# Mutating a nanobody against a SAM domain-containing protein

The starting design is a 119-residue nanobody that sits on a mostly helical surface of a SAM domain-containing protein from Neopterygii.

Target sequence: MSLPKRVSLWTVVDVFDWVKEQYPNQKSVLQVAIFKHDISGRALLRMGEHQLERMGVEVEHLQEILLDILLLRVQEELENLNDIFSECFSS

Starting nanobody: EVKLVESGGGLVQPGGSLRLSCAASGFTDGDNVDGWYRQTPGKQRDLVADIDYNGYADYGDSVKGRFTISRDNTKNTVYLQMNSLKPEDTAVYYCARENIFDGPRPAYWGQGTQVTVSS

The predicted pose of the binder on its target:
């Protein structure tokens, strides 16, 4: 991958690779669930507590994973705001 | 069995506003993503906006800042408030539903409602 890729454009394989990198000691339930449910970047950005529990994430790991997803979401929303700002002042 | 019924389309002047509604019937759960797509003749349906049960909304580039999507979970209804309408917003608008766990494409579509922006 030669250029950074916006999270909303991540494929299922990209999401899987991110999970592997982020949680190397937690093989497992989340990695399996990514492929089981075809979780793309768009779907990952929409994961809340309910969705993670449905994917089998244990209670003691929920807050860590929710925070990591929140950070991805903040990054995506900042890019969306930058797009809106650019359109308003460029037109 | 899911049914999506659009309403609120019509003819409007440039700079005007419209509010589209999509009423859903059938089973609904917290994993649904509902939204609006639009299509002009000869082109694919393009995402206008969608919103999940948790309220996280996404917008197409050409409508950011002008359109607002919202959801009333008690009525199983999704709304699209369209402001500052331009002639290029003229299209058939479709309500659509996907499920986070069933892949990236909507599985259910409404019948479509025409929006025309013209003097």
């Amino acid at each position: 991958m030669s250029l950074p890729k916006r999270v909303s454009l991540w494929t299922v394989v990209d999401v899987f690779d991110w999970v592997k990198e982020q949680y190397p000691n937690q093989k497992s339930v989340l990695q399996v669930a990514i492929f089981k449910h075809d979780i793309s970047g768009r779907a990952l950005l929409r994961m809340g507590e309910h969705q993670l529990e449905r994917m089998g994430v244990e209670v003691e790991h929920l807050q860590e994973i929710l925070l990591d997803i929140l950070l991805l979401r903040v990054q995506e929303e900042l890019e969306n705001l930058n797009d809106i700002f650019s359109e308003c002042f460029s037109s | 069995e899911v049914k999506l019924v659009e309403s609120g389309g019509g003819l409007v002047q440039p700079g005007g506003s419209l509010r589209l509604s999509c009423a859903a019937s059938g089973f609904t759960d917290g994993d649904n993503v509902d939204g609006w797509y639009r299509q002009t003749p000869g082109k694919q349906r393009d995402l206008v906006a969608d919103i999940d049960y948790n309220g996280y909304a996404d917008y197409g580039d050409s409508v950011k800042g002008r359109f607002t999507i919202s959801r009333d979970n008690t009525k199983n209804t999704v709304y699209l408030q369209m402001n500052s309408l331009k002639p290029e917003d003229t299209a058939v608008y479709y309500c659509a539903r996907e499920n986070i766990f069933d892949g990236p494409r909507p599985a259910y579509w409404g019948q479509g409602t025409q929006v025309t922006v013209s003097s």

Every structure here is modeled, and every outcome is a prediction drawn from a modeled interface, not a measurement. Numbering is sequential along each chain and follows no antibody scheme.

In CDR1, the binder's D31 meets target Q51 and R54. In CDR2, D50 forms salt bridges with target R42 and R46, D52 also pairs with R46, and Y56 rests against target L45, R46, R73 and E77. In CDR3, E98 pairs with target R42, while F101 lies among target H37, I39, M47, Q51, R54 and M55. This design is the current lead until a variant outranks it.

## D58→M

Does D58→M in CDR2 weaken predicted binding? No, it strengthens it greatly, and the variant becomes the current lead.

Aspartate only grazes target R42 and R46, whereas methionine packs against both and against L45. Its flexible, nonpolar chain probably suits the leucine and the arginines' hydrocarbon stems. Binder Y53 also gains contacts with target R46 and Q51.

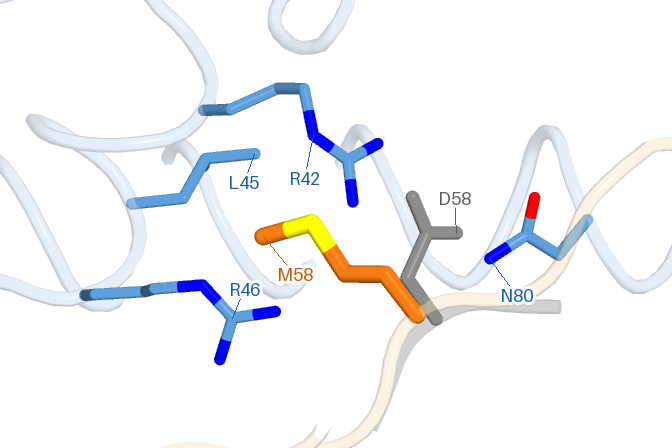
D58→M, with the old side chain gray, the new one orange, and target R42, L45, R46 and N80 blue. Here and below, any dashes link polar atoms that lie close in one sampled model; the text goes by what most predictions agree on, which may be fewer bonds.

## D31→E

How would binding shift if CDR1 took on D31→E? It is predicted to weaken sharply, so D31 stays.

Glutamate keeps the hydrogen bond to target Q51 but loses the salt bridge to R54. The charge is unchanged, which suggests that one extra carbon misplaces the carboxylate.

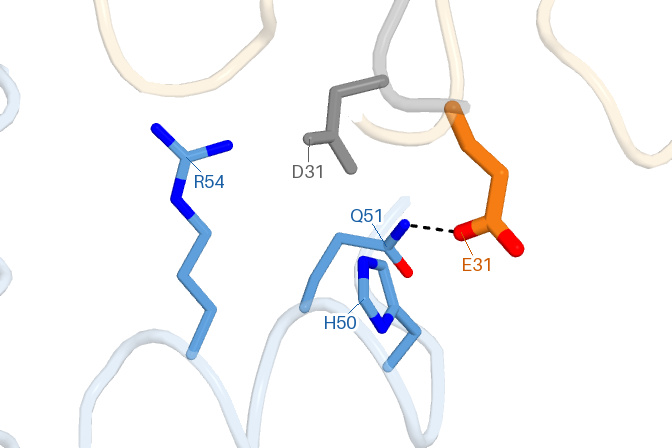
D31→E beside target H50, Q51 and R54.

## G30→R and Y53→E

Is G30→R with Y53→E positive, negative or null for affinity? Positive, by prediction, and both mutations are carried forward.

R30 adds packing against target H50. E53 gives up the tyrosine's contacts with target R46 and Q51, but binder N54 now hydrogen-bonds to both. This step cannot assign the gain to either mutation.

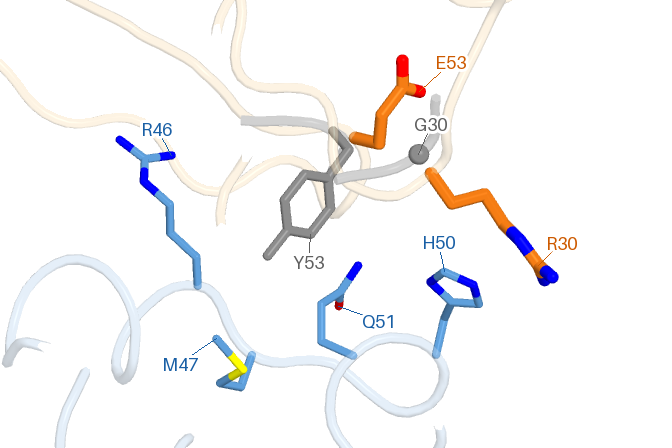
G30→R and Y53→E near target R46, M47, H50 and Q51.

## D50→P and N99→P

Do D50→P and N99→P make the binder stick better? No, predicted binding is far worse, and the current lead stands.

The variant has no reliable modeled placement. D50 can no longer pair with target R42 and R46, while N99 had only a glancing contact with target R54 to lose. Either proline could also distort the backbone.

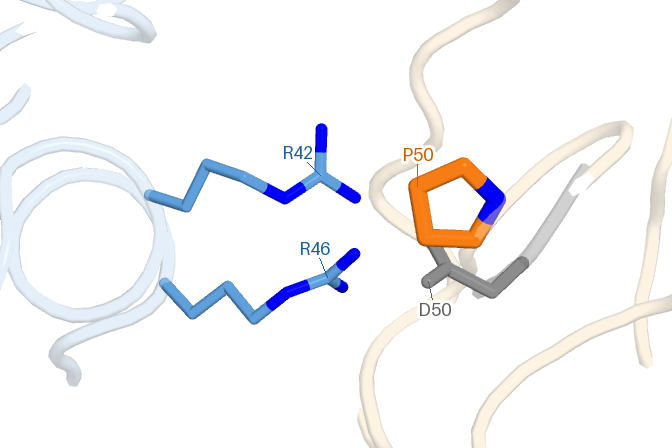
D50→P laid onto the earlier design's pose, beside target R42 and R46.

## R30→G and M58→D

What do R30→G and M58→D do to affinity? They lower it in the model, so neither is kept.

Glycine loses the packing against target H50, and aspartate merely brushes target R46 where methionine covered R42, L45 and R46. The first step, which isolates position 58, suggests that losing methionine contributes.

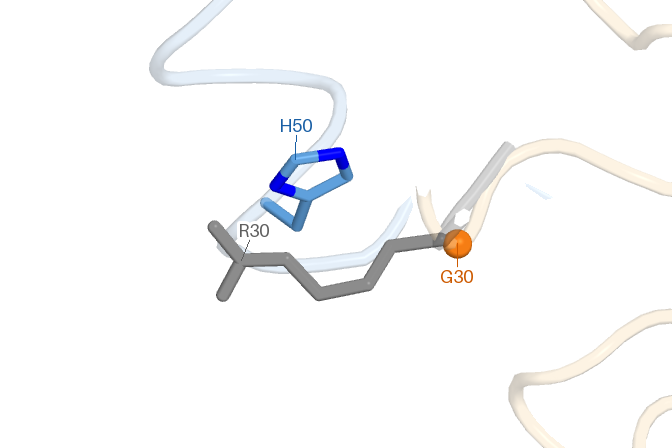
R30→G beside target H50.

## Y56→F

Does Y56→F in CDR2 weaken binding? Yes, it is predicted to, and tyrosine stays.

Phenylalanine still lies against target L45 and R73 but cannot hydrogen-bond to E77. The hydroxyl appears to be what makes tyrosine the better fit.

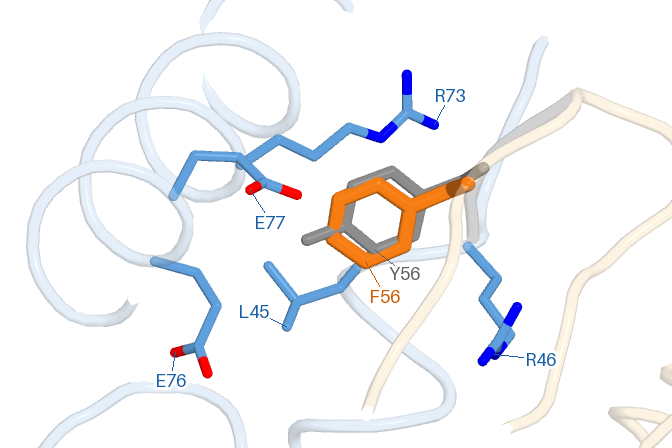
Y56→F among target L45, R46, R73, E76 and E77.

## D31→Y and V33→E

How would binding shift with D31→Y and V33→E? It is expected to weaken greatly, so both are dropped.

The model finds no dependable pose. Tyrosine removes the charge that paired with target R54, and glutamate replaces a small nonpolar contact with target R46. Either could be responsible.

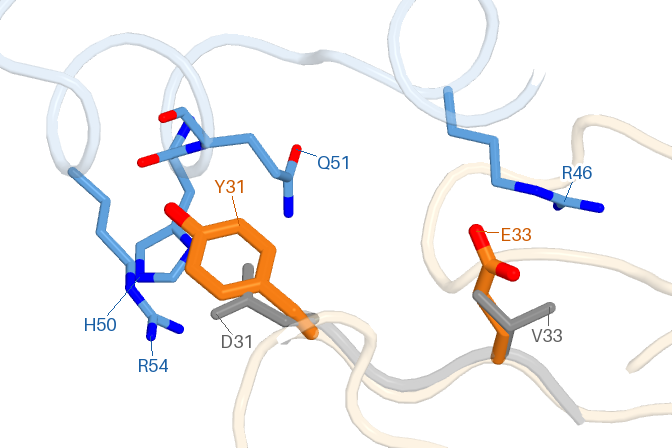
D31→Y and V33→E laid onto the earlier design's pose, near target R46, H50, Q51 and R54.

## D29→S and R30→G

Is D29→S with R30→G positive, negative or null for predicted affinity? Null, most likely, and the current lead is retained.

D29 has no lasting target contact, whereas S29 makes a backbone hydrogen bond to target H50. G30 loses the arginine's packing on that histidine. The changes may offset each other, or both may matter little.

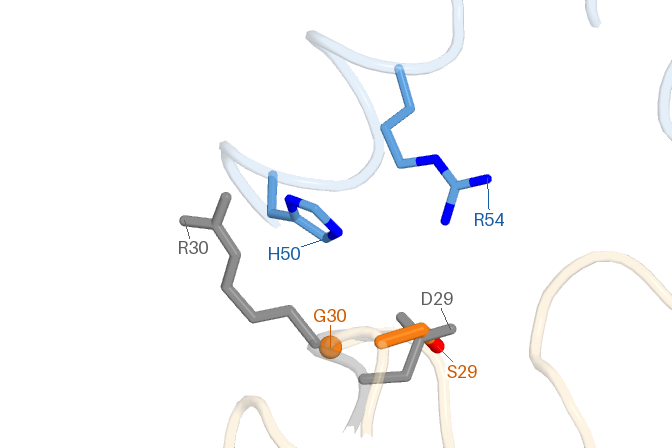
D29→S and R30→G near target H50 and R54.

## F101→E

Does F101→E in CDR3 make the binder stick better? No, computed binding is much worse, so F101 stays.

Phenylalanine nestles among target H37, I39, Q51, R54 and M55, but the glutamate variant cannot be placed with confidence. Trading the ring for a charge beside isoleucine and methionine is probably costly, even with an arginine nearby.

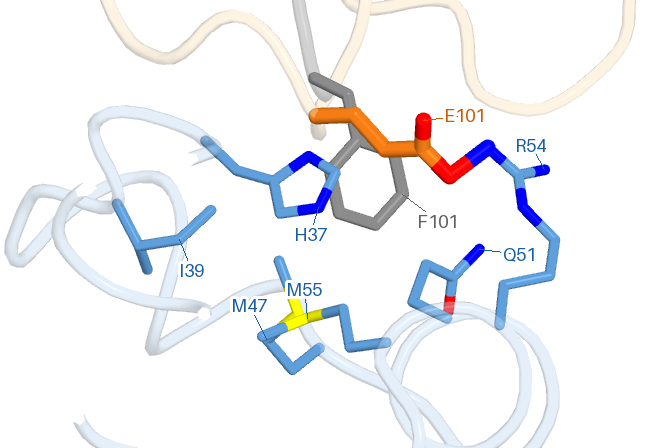
F101→E with target H37, I39, M47, Q51, R54 and M55.

## F101→V

What does F101→V do to predicted affinity? It lowers it, and the mutation is set aside.

Valine reaches target M47 but no longer packs against H37 or I39, and binder N54 loses its hydrogen bonds to the target. Valine seems too small to span this patch.

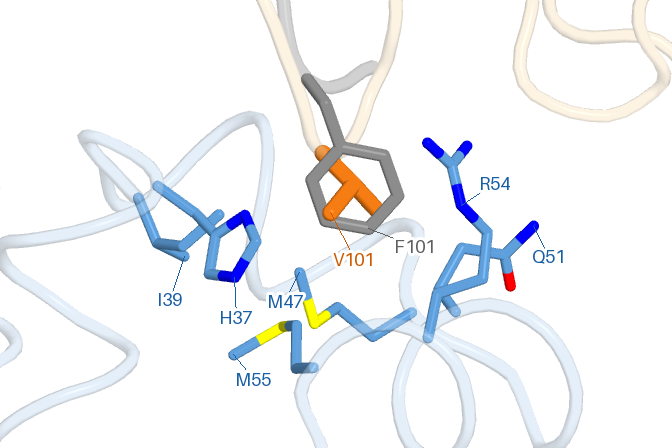
F101→V with target H37, I39, M47, Q51, R54 and M55.

## F101→I

Does F101→I weaken binding? Yes, in the model it does, so the current lead holds.

Isoleucine touches all of phenylalanine's partners plus target M47, so local contacts do not explain the result. Binder N54 and Y56 lose hydrogen bonds, hinting that a branched side chain seats the nanobody differently from a flat ring.

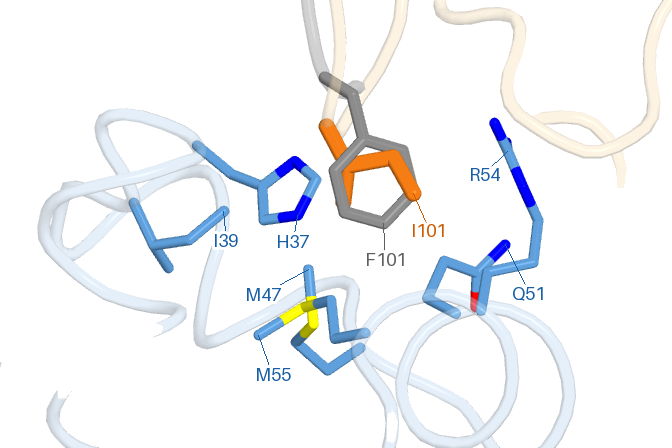
F101→I with target H37, I39, M47, Q51, R54 and M55.

## E98→Y

How would binding shift if CDR3 took on E98→Y? It is predicted to strengthen, and this variant becomes the current lead.

By this step, E98 has no stable contact with the target, and tyrosine only skims target R46. Binder E53 gains a hydrogen bond to target Q51, while R30 and I100 lose contacts with that glutamine. These exchanges do not clearly explain the gain.

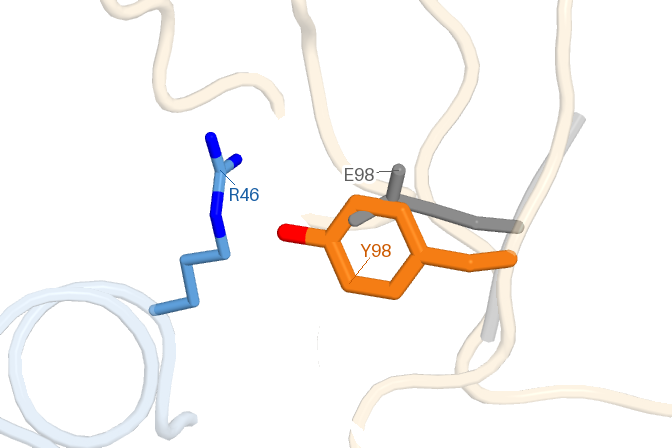
E98→Y beside target R46.

## F101→Y

Is F101→Y positive, negative or null for affinity? Negative, according to the prediction, so phenylalanine remains.

Tyrosine adds a hydrogen bond to the backbone of target Q51 but loses contact with I39. Accommodating the hydroxyl may pull the ring off that nonpolar surface.

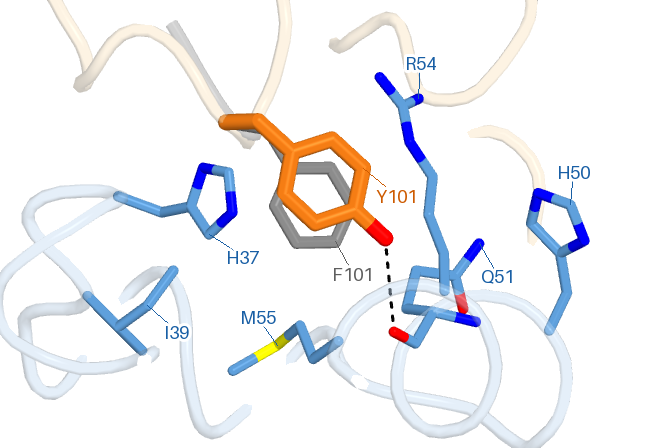
F101→Y with target H37, I39, H50, Q51, R54 and M55.

## D52→K and Y98→F

Do D52→K and Y98→F make the binder stick better? No, modeled binding is far worse, and neither is adopted.

No trustworthy pose emerges. Lysine puts a positive charge where D52 paired with target R46, so repulsion is plausible. Y98 has only slight contact with that arginine, but its mutation cannot be ruled out.

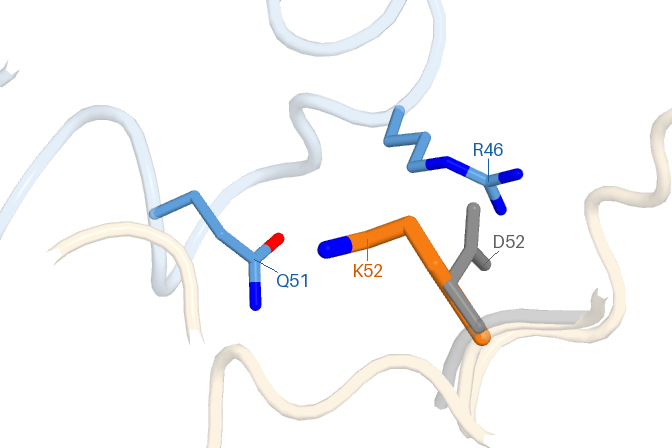
D52→K laid onto the earlier design's pose, beside target R46 and Q51.

## R30→T and D31→N

What do R30→T and D31→N do to computed affinity? They lower it, leaving the current lead in place.

Threonine loses the contact with target H50. Asparagine keeps a hydrogen bond to target Q51 but gives up the bond to H50 and the salt bridge to R54. This fits a preference for aspartate at binder position 31, though the two effects are not separated.

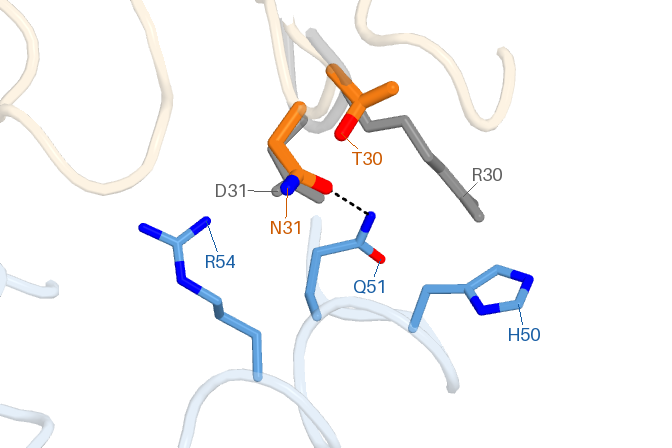
R30→T and D31→N near target H50, Q51 and R54.

## D52→L

Does D52→L weaken predicted binding? Yes, severely, so D52 stays.

Leucine packs against target R46 and Q51 but cannot form the salt bridge to R46. Binder E53, N54 and Y56 each lose a hydrogen bond too. Packing apparently cannot replace the charge pairing here.

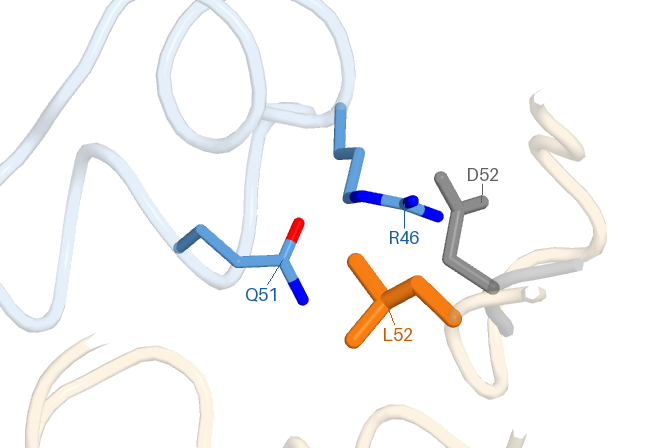
D52→L beside target R46 and Q51.

## F101→H

How would binding shift with F101→H? It is predicted to weaken greatly, and the mutation is not kept.

Histidine retains the backbone hydrogen bond to target H37 but loses packing on H37 and I39, while binder N54 and Y56 each lose a hydrogen bond. A smaller, more polar ring seems a poor match for this patch.

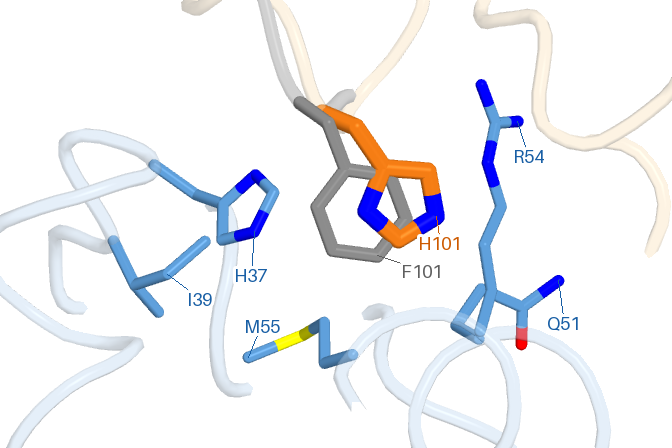
F101→H with target H37, I39, Q51, R54 and M55.

## The resulting design

The best design overall carries G30→R, Y53→E, D58→M and E98→Y. Its interface is confidently modeled, and it is predicted to bind far better than the start.

Final nanobody: EVKLVESGGGLVQPGGSLRLSCAASGFTDRDNVDGWYRQTPGKQRDLVADIDENGYAMYGDSVKGRFTISRDNTKNTVYLQMNSLKPEDTAVYYCARYNIFDGPRPAYWGQGTQVTVSS

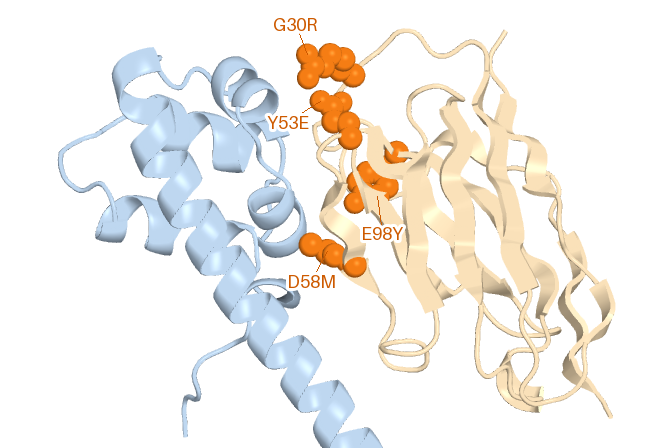
The final complex, with the target pale blue, the binder pale orange, and side chains that differ from the start as orange spheres.

## What this target wants

The predictions favor short acidic side chains facing the target's arginines: binder D31 at target R54, and binder D52 at target R46. Binder D50 also pairs with target R42 and R46, though it is never mutated alone.

They also favor well-fitted packing. Binder M58 covers target R42, L45 and R46, Y56 combines a ring with a hydroxyl for target E77, and F101 offers a large nonpolar ring to the patch around target I39 and M55. Tyrosine outranks glutamate at binder position 98 for unclear reasons, while R30 and E53 are supported only as a pair.

In the binder, the predictions argue against lengthening D31, removing the charge at 52, dropping the hydroxyl at 56, or making 101 smaller, branched, polar or charged.